User: The target is a helix-turn-helix protein from Bacillales: MERKCILGEILREENLTQTKLAEISGVPQSAVSRYSKGQSRLYDINHLFALAKALDRSIEDLFAEEQ

The starting antibody Fv, with its heavy chain (HC) and light chain (LC) each numbered sequentially: VH: EVQLVESGGGLVQPKGSLKLSCAASGFTFSDYAMNWVRQAPGKGLEWVARINDKSQNYATYYADSVKDRFTISRDDSQSMLYLQMNNLKTEDTAMYYCVREPKRDRWLPSYRVFDYWGQGTLVTVSA VL: DIQMTQSTSSLSASLGDRVTISCRASQDIYNRLNWYQQKPDGTVKVLIYYASKLQSGVPSRFSGSGSGTDYSLTISNLEQEDIATYFCQQVFIFPLTFGGGTKLEIK

The predicted pose of the binder on its target:
Amino acid sequence: MERKCILGEILREENLTQTKLAEISGVPQSAVSRYSKGQSRLYDINHLFALAKALDRSIEDLFAEEQ
Amino acid sequence: EVQLVESGGGLVQPKGSLKLSCAASGFTFSDYAMNWVRQAPGKGLEWVARINDKSQNYATYYADSVKDRFTISRDDSQSMLYLQMNNLKTEDTAMYYCVREPKRDRWLPSYRVFDYWGQGTLVTVSA
Amino acid sequence: DIQMTQSTSSLSASLGDRVTISCRASQDIYNRLNWYQQKPDGTVKVLIYYASKLQSGVPSRFSGSGSGTDYSLTISNLEQEDIATYFCQQVFIFPLTFGGGTKLEIK
């Protein structure tokens, strides 16, 4: 149904900071911060591909259904 | 049960080309990221290239020493991993290993573990 | 690139000893560090991943520790079968670099 970005939970689980993920993905830290809060409904498609590649995940795996 | 069998090694002259193959069996090949690792005679291990599975769009990665000369590829229908090596140099002389990573679990970090290794195929680049 | 340094290239010890092999990264790798054993016949297997997690089927006398840039592999109660070369590998940032290896010999 509705999906929520779980990037914040991924960062905690992998013991990575938003700043480090921004560095290895090339995505601006401000965007990483915004997505990590899980409330954004709009995402830059190039950011999604870069984040997924940095984390060895699919784009779909960056999101989960809201409970 | 997991088997990785490399082939296609041999003697080649500098600036030549060679294509390595790795036949995989005992697991669902399409679910696994795959790597090539090499070891020059009497030296240590060197990671060469990686290719992700289909779920991660077959993303590829290369060591700087081989970038633009080597191409990693896979054929999931035949459970085959390949390494096309062009413009070969004497420094490329090594045993080349086919290496598997564990299947991704979407709920766990990517640990990038090299859990199964083939026996290797020898590439010798010599004038 | 992240350089991985195993400062000891060769190590000699007796059966039953406790041995520690060191590995240093040129920058923080956030525990993304794996350890491999290469037997004299060339076969390679993973021992430890994520700095300290033991791979399934590996004897518990192998353990890993460390964080940041400094990591160690410890083998307690050394056995004849532990004659091998041991490699660390960082898996944080491409290229996925190995240390130079530490060859373990038993007196």
């Amino acid at each position: 149904m509705e999906r929520k970005c779980i990037l914040g939970e991924i960062l905690r689980e992998e013991n990575l900071t938003q700043t480090k993920l921004a560095e290895i993905s090339g995505v601006p830290q401000s965007a990483v911060s915004r997505y990590s809060k899980g409330q954004s409904r709009l995402y830059d498609i190039n950011h999604l591909f870069a984040l997924a590649k940095a984390l060895d995940r699919s784009i779909e795996d960056l999101f989960a259904e809201e409970q | 049960e997991v088997q990785l069998v490399e082939s296609g090694g041999g003697l080649v002259q500098p600036k030549g080309s060679l294509k390595l193959s790795c036949a995989a069996s005992g697991f669902t090949f399409s679910d696994y990221a795959m790597n090539w690792v090499r070891q020059a005679p009497g030296k240590g291990l060197e990671w060469v290239a990686r290719i992700n599975d289909k779920s991660q769009n077959y993303a590829t990665y290369y060591a700087d020493s081989v970038k633009d000369r080597f191409t990693i590829s896979r054929d999931d229908s035949q459970s085959m991993l390949y390494l096309q090596m062009n413009n070969l140099k004497t420094e490329d002389t090594a045993m080349y290993y086919c290496v598997r990573e564990p299947k991704r679990d979407r709920w766990l970090p990517s640990y990038r573990v090299f859990d199964y290794w083939g026996q290797g195929t020898l590439v010798t680049v010599s004038a | 690139d992240i350089q991985m340094t195993q400062s000891t290239s060769s190590l000699s010890a007796s059966l039953g000893d406790r041995v520690t092999i060191s590995c240093r990264a040129s920058q923080d790798i956030y525990n993304r560090l794996n350890w491999y054993q290469q037997k004299p016949d060339g076969t390679v297997k993973v021992l430890i991943y994520y700095a300290s997690k033991l791979q399934s089927g590996v004897p518990s006398r192998f353990s890993g520790s460390g964080s940041g840039t400094d990591y160690s592999l410890t083998i307690s109660n050394l056995e004849q079968e532990d004659i091998a070369t041991y490699f660390c590998q960082q898996v944080f940032i491409f290229p996925l670099t190995f240390g130079g290896g530490t060859k373990l010999e038993i007196k």

Reply: All structures and binding changes here are computed predictions, and none is confirmed by measurement.

User: What is the predicted effect of HC N52Q on binding?

Reply: Improvement. In CDR-H2, HC Asn52 only grazes target Asp56, whereas glutamine hydrogen-bonds to it, probably thanks to its extra reach. HC Gln56 also gains a bond to the backbone of target Arg57, though HC Glu101 now lies near the like-charged target Asp56. The swap is kept.

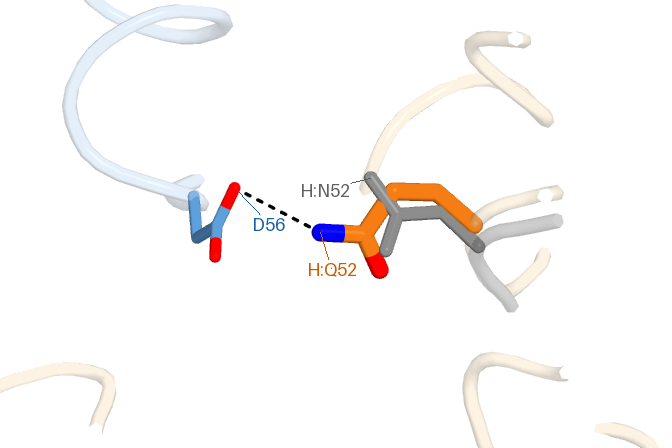
HC N52Q beside target Asp56, with the old side chain gray, the new one orange and the target blue. Only one of the repeated predictions is pictured each time, with dashes for its possible hydrogen bonds; the description keeps to bonds found in a majority of the models.

User: Is HC L108T with LC F92D expected to be a stronger binder than the best design so far?

Reply: No, it is predicted to be far weaker. In CDR-L3, LC Phe92 rests against target Leu16, Lys20 and Ile24, and aspartate trades that packing for a salt bridge to Lys20. In CDR-H3, HC Thr108 brushes target Glu14 where leucine brushes Arg57. Lost hydrophobic contact seems the likelier cause, but neither swap is tested alone.

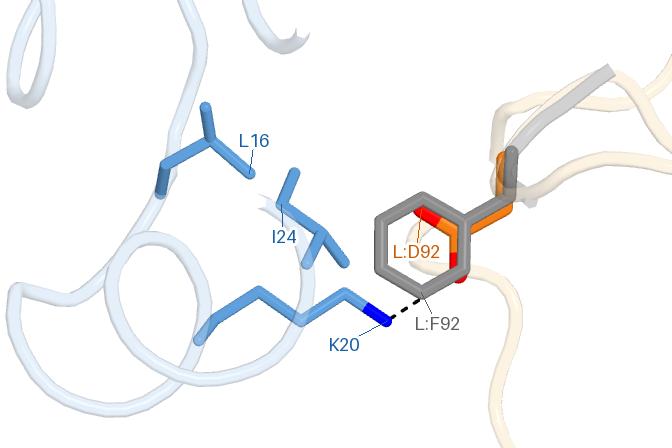
LC F92D with target Leu16, Lys20 and Ile24.

User: Does HC S110T/Y111R bind more tightly in the model than the best design so far?

Reply: No, less tightly, by prediction. In CDR-H3, HC Ser110 hydrogen-bonds to target Asp56. Threonine still touches that residue but bonds to target Glu14 and the Leu55 backbone instead. HC position 111 has no stable contact before or after. The bond to Asp56 may be worth more than its replacements.

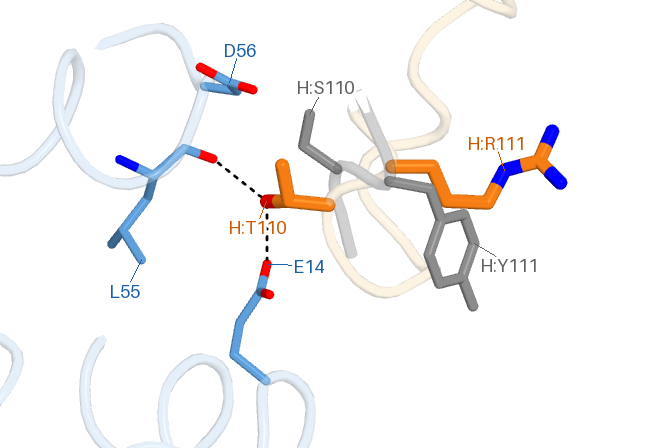
HC S110T/Y111R with target Glu14, Leu55 and Asp56.

User: Does HC L108V/R112E weaken or strengthen the modelled grip?

Reply: It weakens the modelled grip greatly. In CDR-H3, HC Arg112 forms a salt bridge with target Asp56 and bonds to the Ala54 backbone, while HC Leu108 hardly meets the target. The mutant cannot be placed reliably, so its contacts are unknown, but glutamate would plausibly repel the aspartate that arginine attracts.

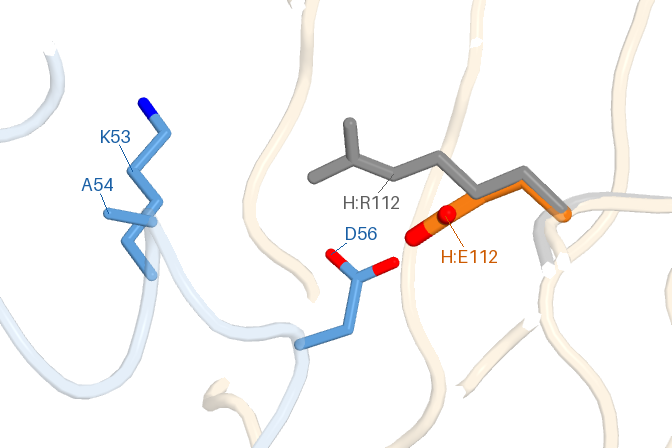
HC R112E, overlaid on the earlier pose, with target Lys53, Ala54 and Asp56.

User: In brief, what does HC R50Y/N57H do to binding?

Reply: A large predicted decline. In CDR-H2, the salt bridge from HC Arg50 to target Asp56 gives way to a hydrogen bond and packing from tyrosine. HC Asn57 skims target Phe49, while histidine bonds to Glu60. HC Gln56 also shifts from target Asp56 and Arg57 to Ser58 and Asp61. The new contacts may not repay the lost charge pair.

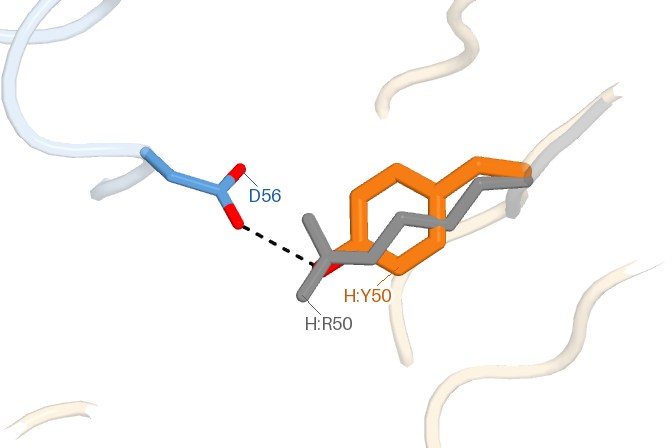
HC R50Y near target Asp56, with the old binder overlaid on the new pose.

User: Is the HC R106G/S110N mutant a stronger binder in the predictions?

Reply: No, it is predicted to be weaker. In CDR-H3, HC Arg106 pairs with target Asp61 and bonds through its own backbone to target Arg57. Glycine keeps neither contact, although HC Arg104 picks up Asp61. HC Asn110 bonds to target Asp56 as serine does, so losing the arginine, or loosening the loop, is a plausible cause.

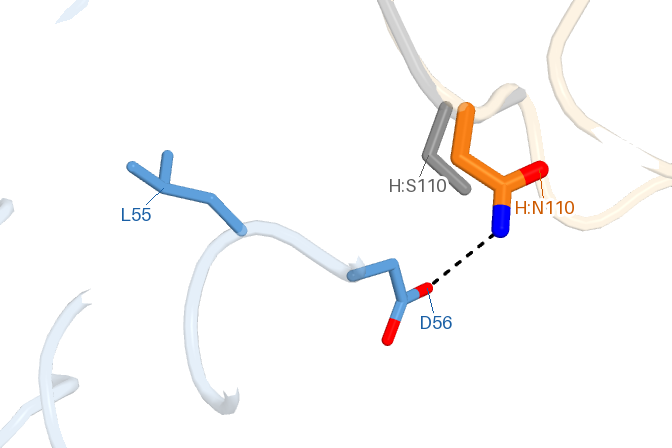
HC S110N with target Leu55 and Asp56.

User: Is LC Y30N/F92L computed to bind more tightly than the best design so far?

Reply: Yes, more tightly, as computed. In CDR-L1, LC Tyr30 leans on target Lys20, whereas asparagine bonds to the Asn15 backbone and touches Leu16. LC Leu92 retains phenylalanine's contacts with target Lys20 and Ile24 but gives up Leu16, and LC Gln27 gains a bond to Lys20. The smaller pair may make room for polar bonds while preserving hydrophobic contact. Both swaps carry forward.

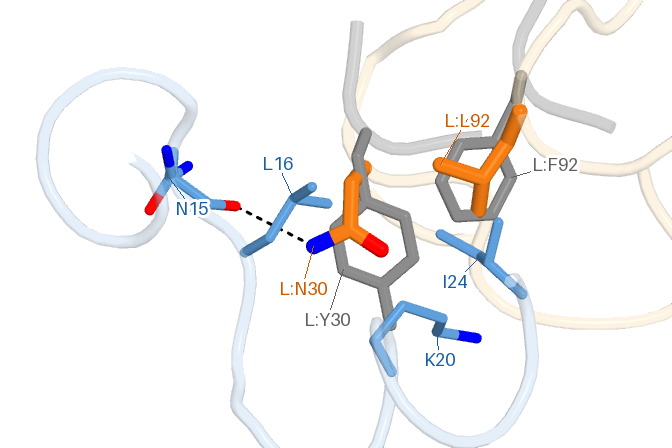
LC Y30N/F92L with target Asn15, Leu16, Lys20 and Ile24.

User: Does HC R50D with LC R32L weaken or strengthen the expected grip?

Reply: It is expected to weaken it sharply. HC Arg50 pairs with target Asp56, and LC Arg32, in CDR-L1, pairs with target Glu14 and lies against Leu16. No dependable pose emerges for the mutant. Removing positive partners from both acids, and adding a negative charge near one, probably spoils the charge match.

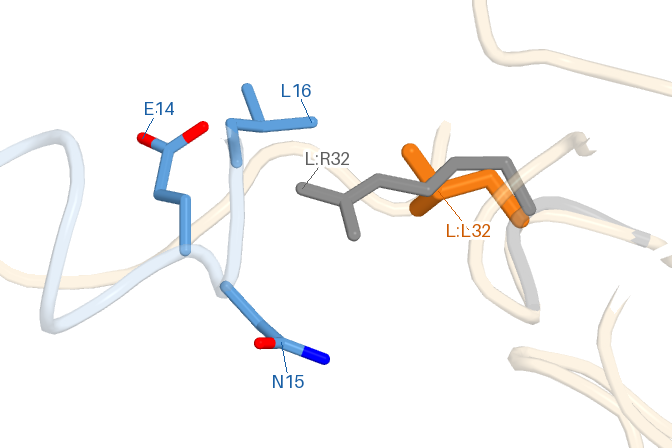
LC R32L, overlaid on the earlier pose, with target Glu14, Asn15 and Leu16.

User: What binding change is predicted for HC Q52Y/Q56N?

Reply: None, essentially. HC Tyr52 packs against target Asp56 in place of glutamine's hydrogen bond. HC Gln56 touches target Asp56 and Arg57 and bonds to their backbones, while asparagine bonds to those of Arg57 and Ser58. The gains and losses may cancel, and neither swap is kept.

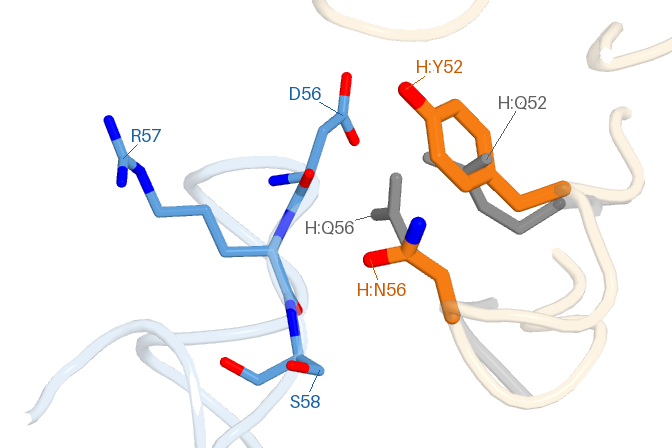
HC Q52Y/Q56N with target Asp56, Arg57 and Ser58.

User: Is LC L92I a stronger predicted binder than the best design so far?

Reply: No, it is predicted to be about equivalent. Isoleucine meets target Lys20 and Ile24 just as leucine does, which fits their similar size and hydrophobicity. Leucine stays.

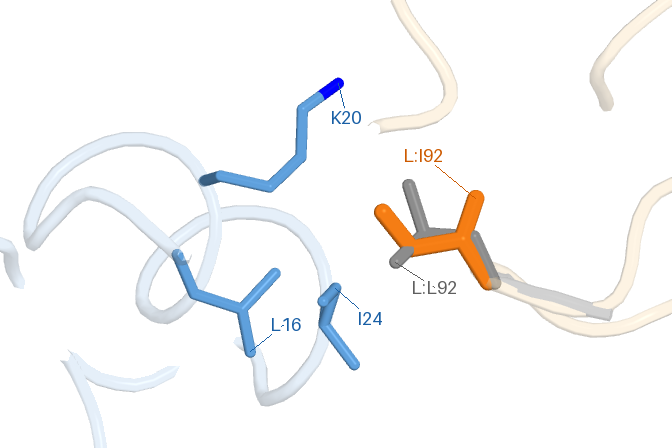
LC L92I with target Leu16, Lys20 and Ile24.

User: Does HC L108F/S110R hold the target more tightly in the model?

Reply: No, the model has it binding far less tightly. HC Phe108, like leucine, only skims target Arg57. HC Arg110 loses serine's bond to target Asp56 and finds no lasting partner, and HC Gln56 loses its bonds to the target backbone. Arginine may be too bulky here despite its suitable charge, though phenylalanine could contribute.

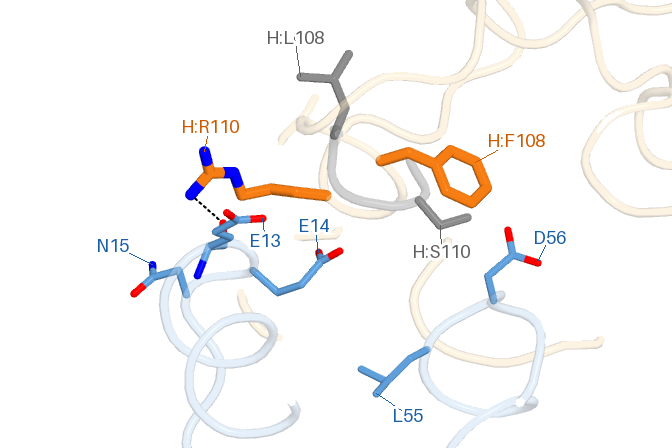
HC L108F/S110R with target Glu13, Glu14, Asn15, Leu55 and Asp56.

User: Does HC P109H/R112P strengthen or weaken the predicted grip?

Reply: It weakens the predicted grip severely. In CDR-H3, HC Pro109 sits against target Glu14, and HC Arg112 holds target Asp56 and Ala54. The mutant's placement is too uncertain to read new contacts. The arginine's charge is gone, and moving a proline may also reshape the loop.

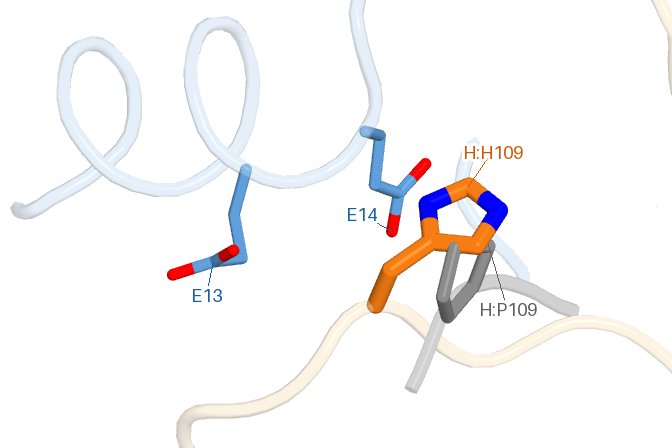
HC P109H with target Glu13 and Glu14.

User: What is the computed effect of HC Q56L with LC I93D on binding?

Reply: Improvement. HC Leu56 gives up glutamine's hydrogen bonds but packs along target Asp56, Arg57 and now Ser58. In CDR-L3, LC Asp93 touches target Ile24 as isoleucine does. LC Arg32 loses its salt bridge to target Glu14. Broader packing may help, but the contacts do not clearly explain the gain or assign it to either swap. Both are kept.

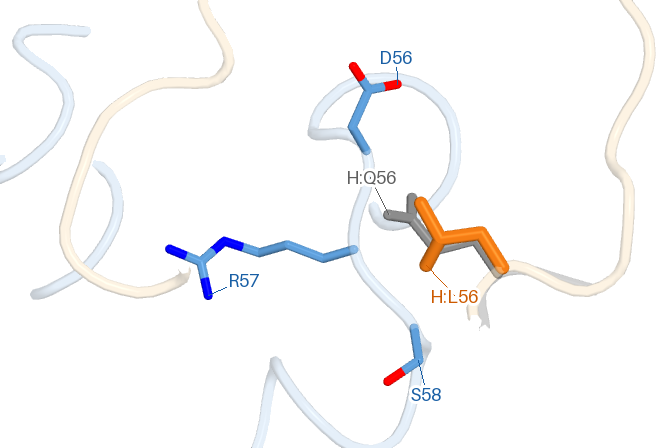
HC Q56L with target Asp56, Arg57 and Ser58.

User: Is HC R112Y expected to be a stronger binder than the best design so far?

Reply: No, it is expected to be much weaker. Tyrosine cannot reproduce arginine's salt bridge to target Asp56, and the mutant has no trustworthy pose. This single swap shows that HC Arg112 itself matters, probably through its charge and its bond to the target Ala54 backbone.

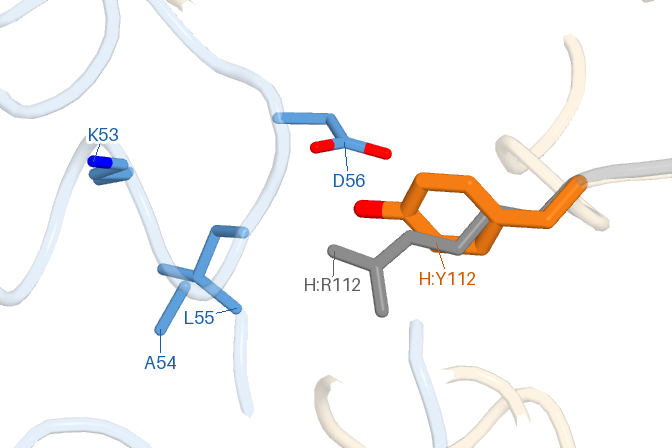
HC R112Y, overlaid on the earlier pose, with target Lys53, Ala54, Leu55 and Asp56.

User: Is LC L92V predicted to bind more tightly?

Reply: No, far less tightly, by prediction. Valine loses leucine's contacts with target Lys20 and Ile24, the binder shifts, and LC Asn30 no longer bonds to target Asn15. Since the similarly branched isoleucine is tolerated, valine is probably just too short.

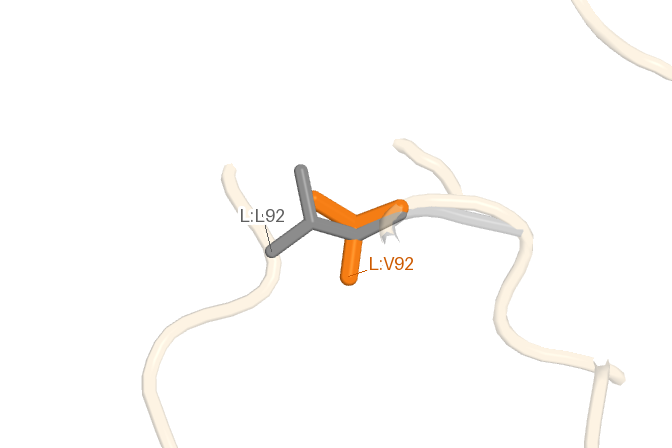
LC L92V, with the old binder overlaid on the new pose and no target residue near enough to draw.

User: Which design is best overall?

Reply: The one carrying HC N52Q/Q56L and LC Y30N/F92L/I93D, which is predicted to bind far better than the start.

Its sequence: VH: EVQLVESGGGLVQPKGSLKLSCAASGFTFSDYAMNWVRQAPGKGLEWVARIQDKSLNYATYYADSVKDRFTISRDDSQSMLYLQMNNLKTEDTAMYYCVREPKRDRWLPSYRVFDYWGQGTLVTVSA VL: DIQMTQSTSSLSASLGDRVTISCRASQDINNRLNWYQQKPDGTVKVLIYYASKLQSGVPSRFSGSGSGTDYSLTISNLEQEDIATYFCQQVLDFPLTFGGGTKLEIK

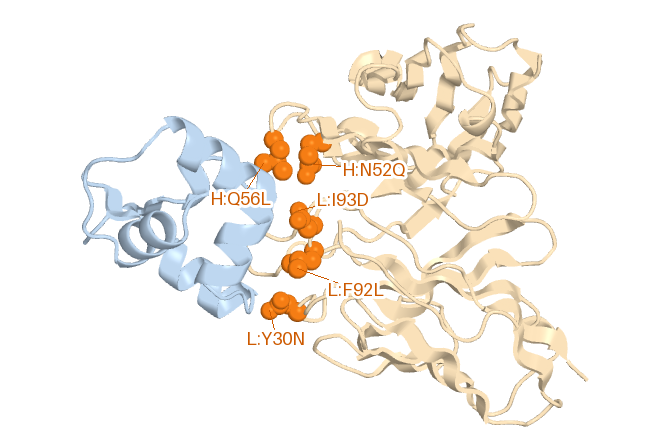
The final complex, with the target pale blue, the binder pale orange and the changed side chains as orange spheres.

User: What does this target want from a binder?

Reply: The predictions favor positive charge around target Asp56, from HC Arg112 and HC Arg50, with a small hydrogen-bonding serine at HC 110. The evidence is firmest for HC Arg112, since the other two change only in double mutants. HC Arg104 and LC Arg32 engage the other central acid, target Glu14.

At target Lys20 and Ile24, they favor a hydrophobic side chain with enough reach at LC 92, such as leucine or isoleucine. LC Asn30, HC Leu56 and LC Asp93 are favored as members of pairs. Glutamine beats asparagine at HC 52 on its own, although its bond to target Asp56 is not among the final contacts.

They disfavor replacing the arginines that face the target's acids and shortening LC 92 to valine. Less certainly, they argue against an acid at LC 92 or anything larger than serine at HC 110.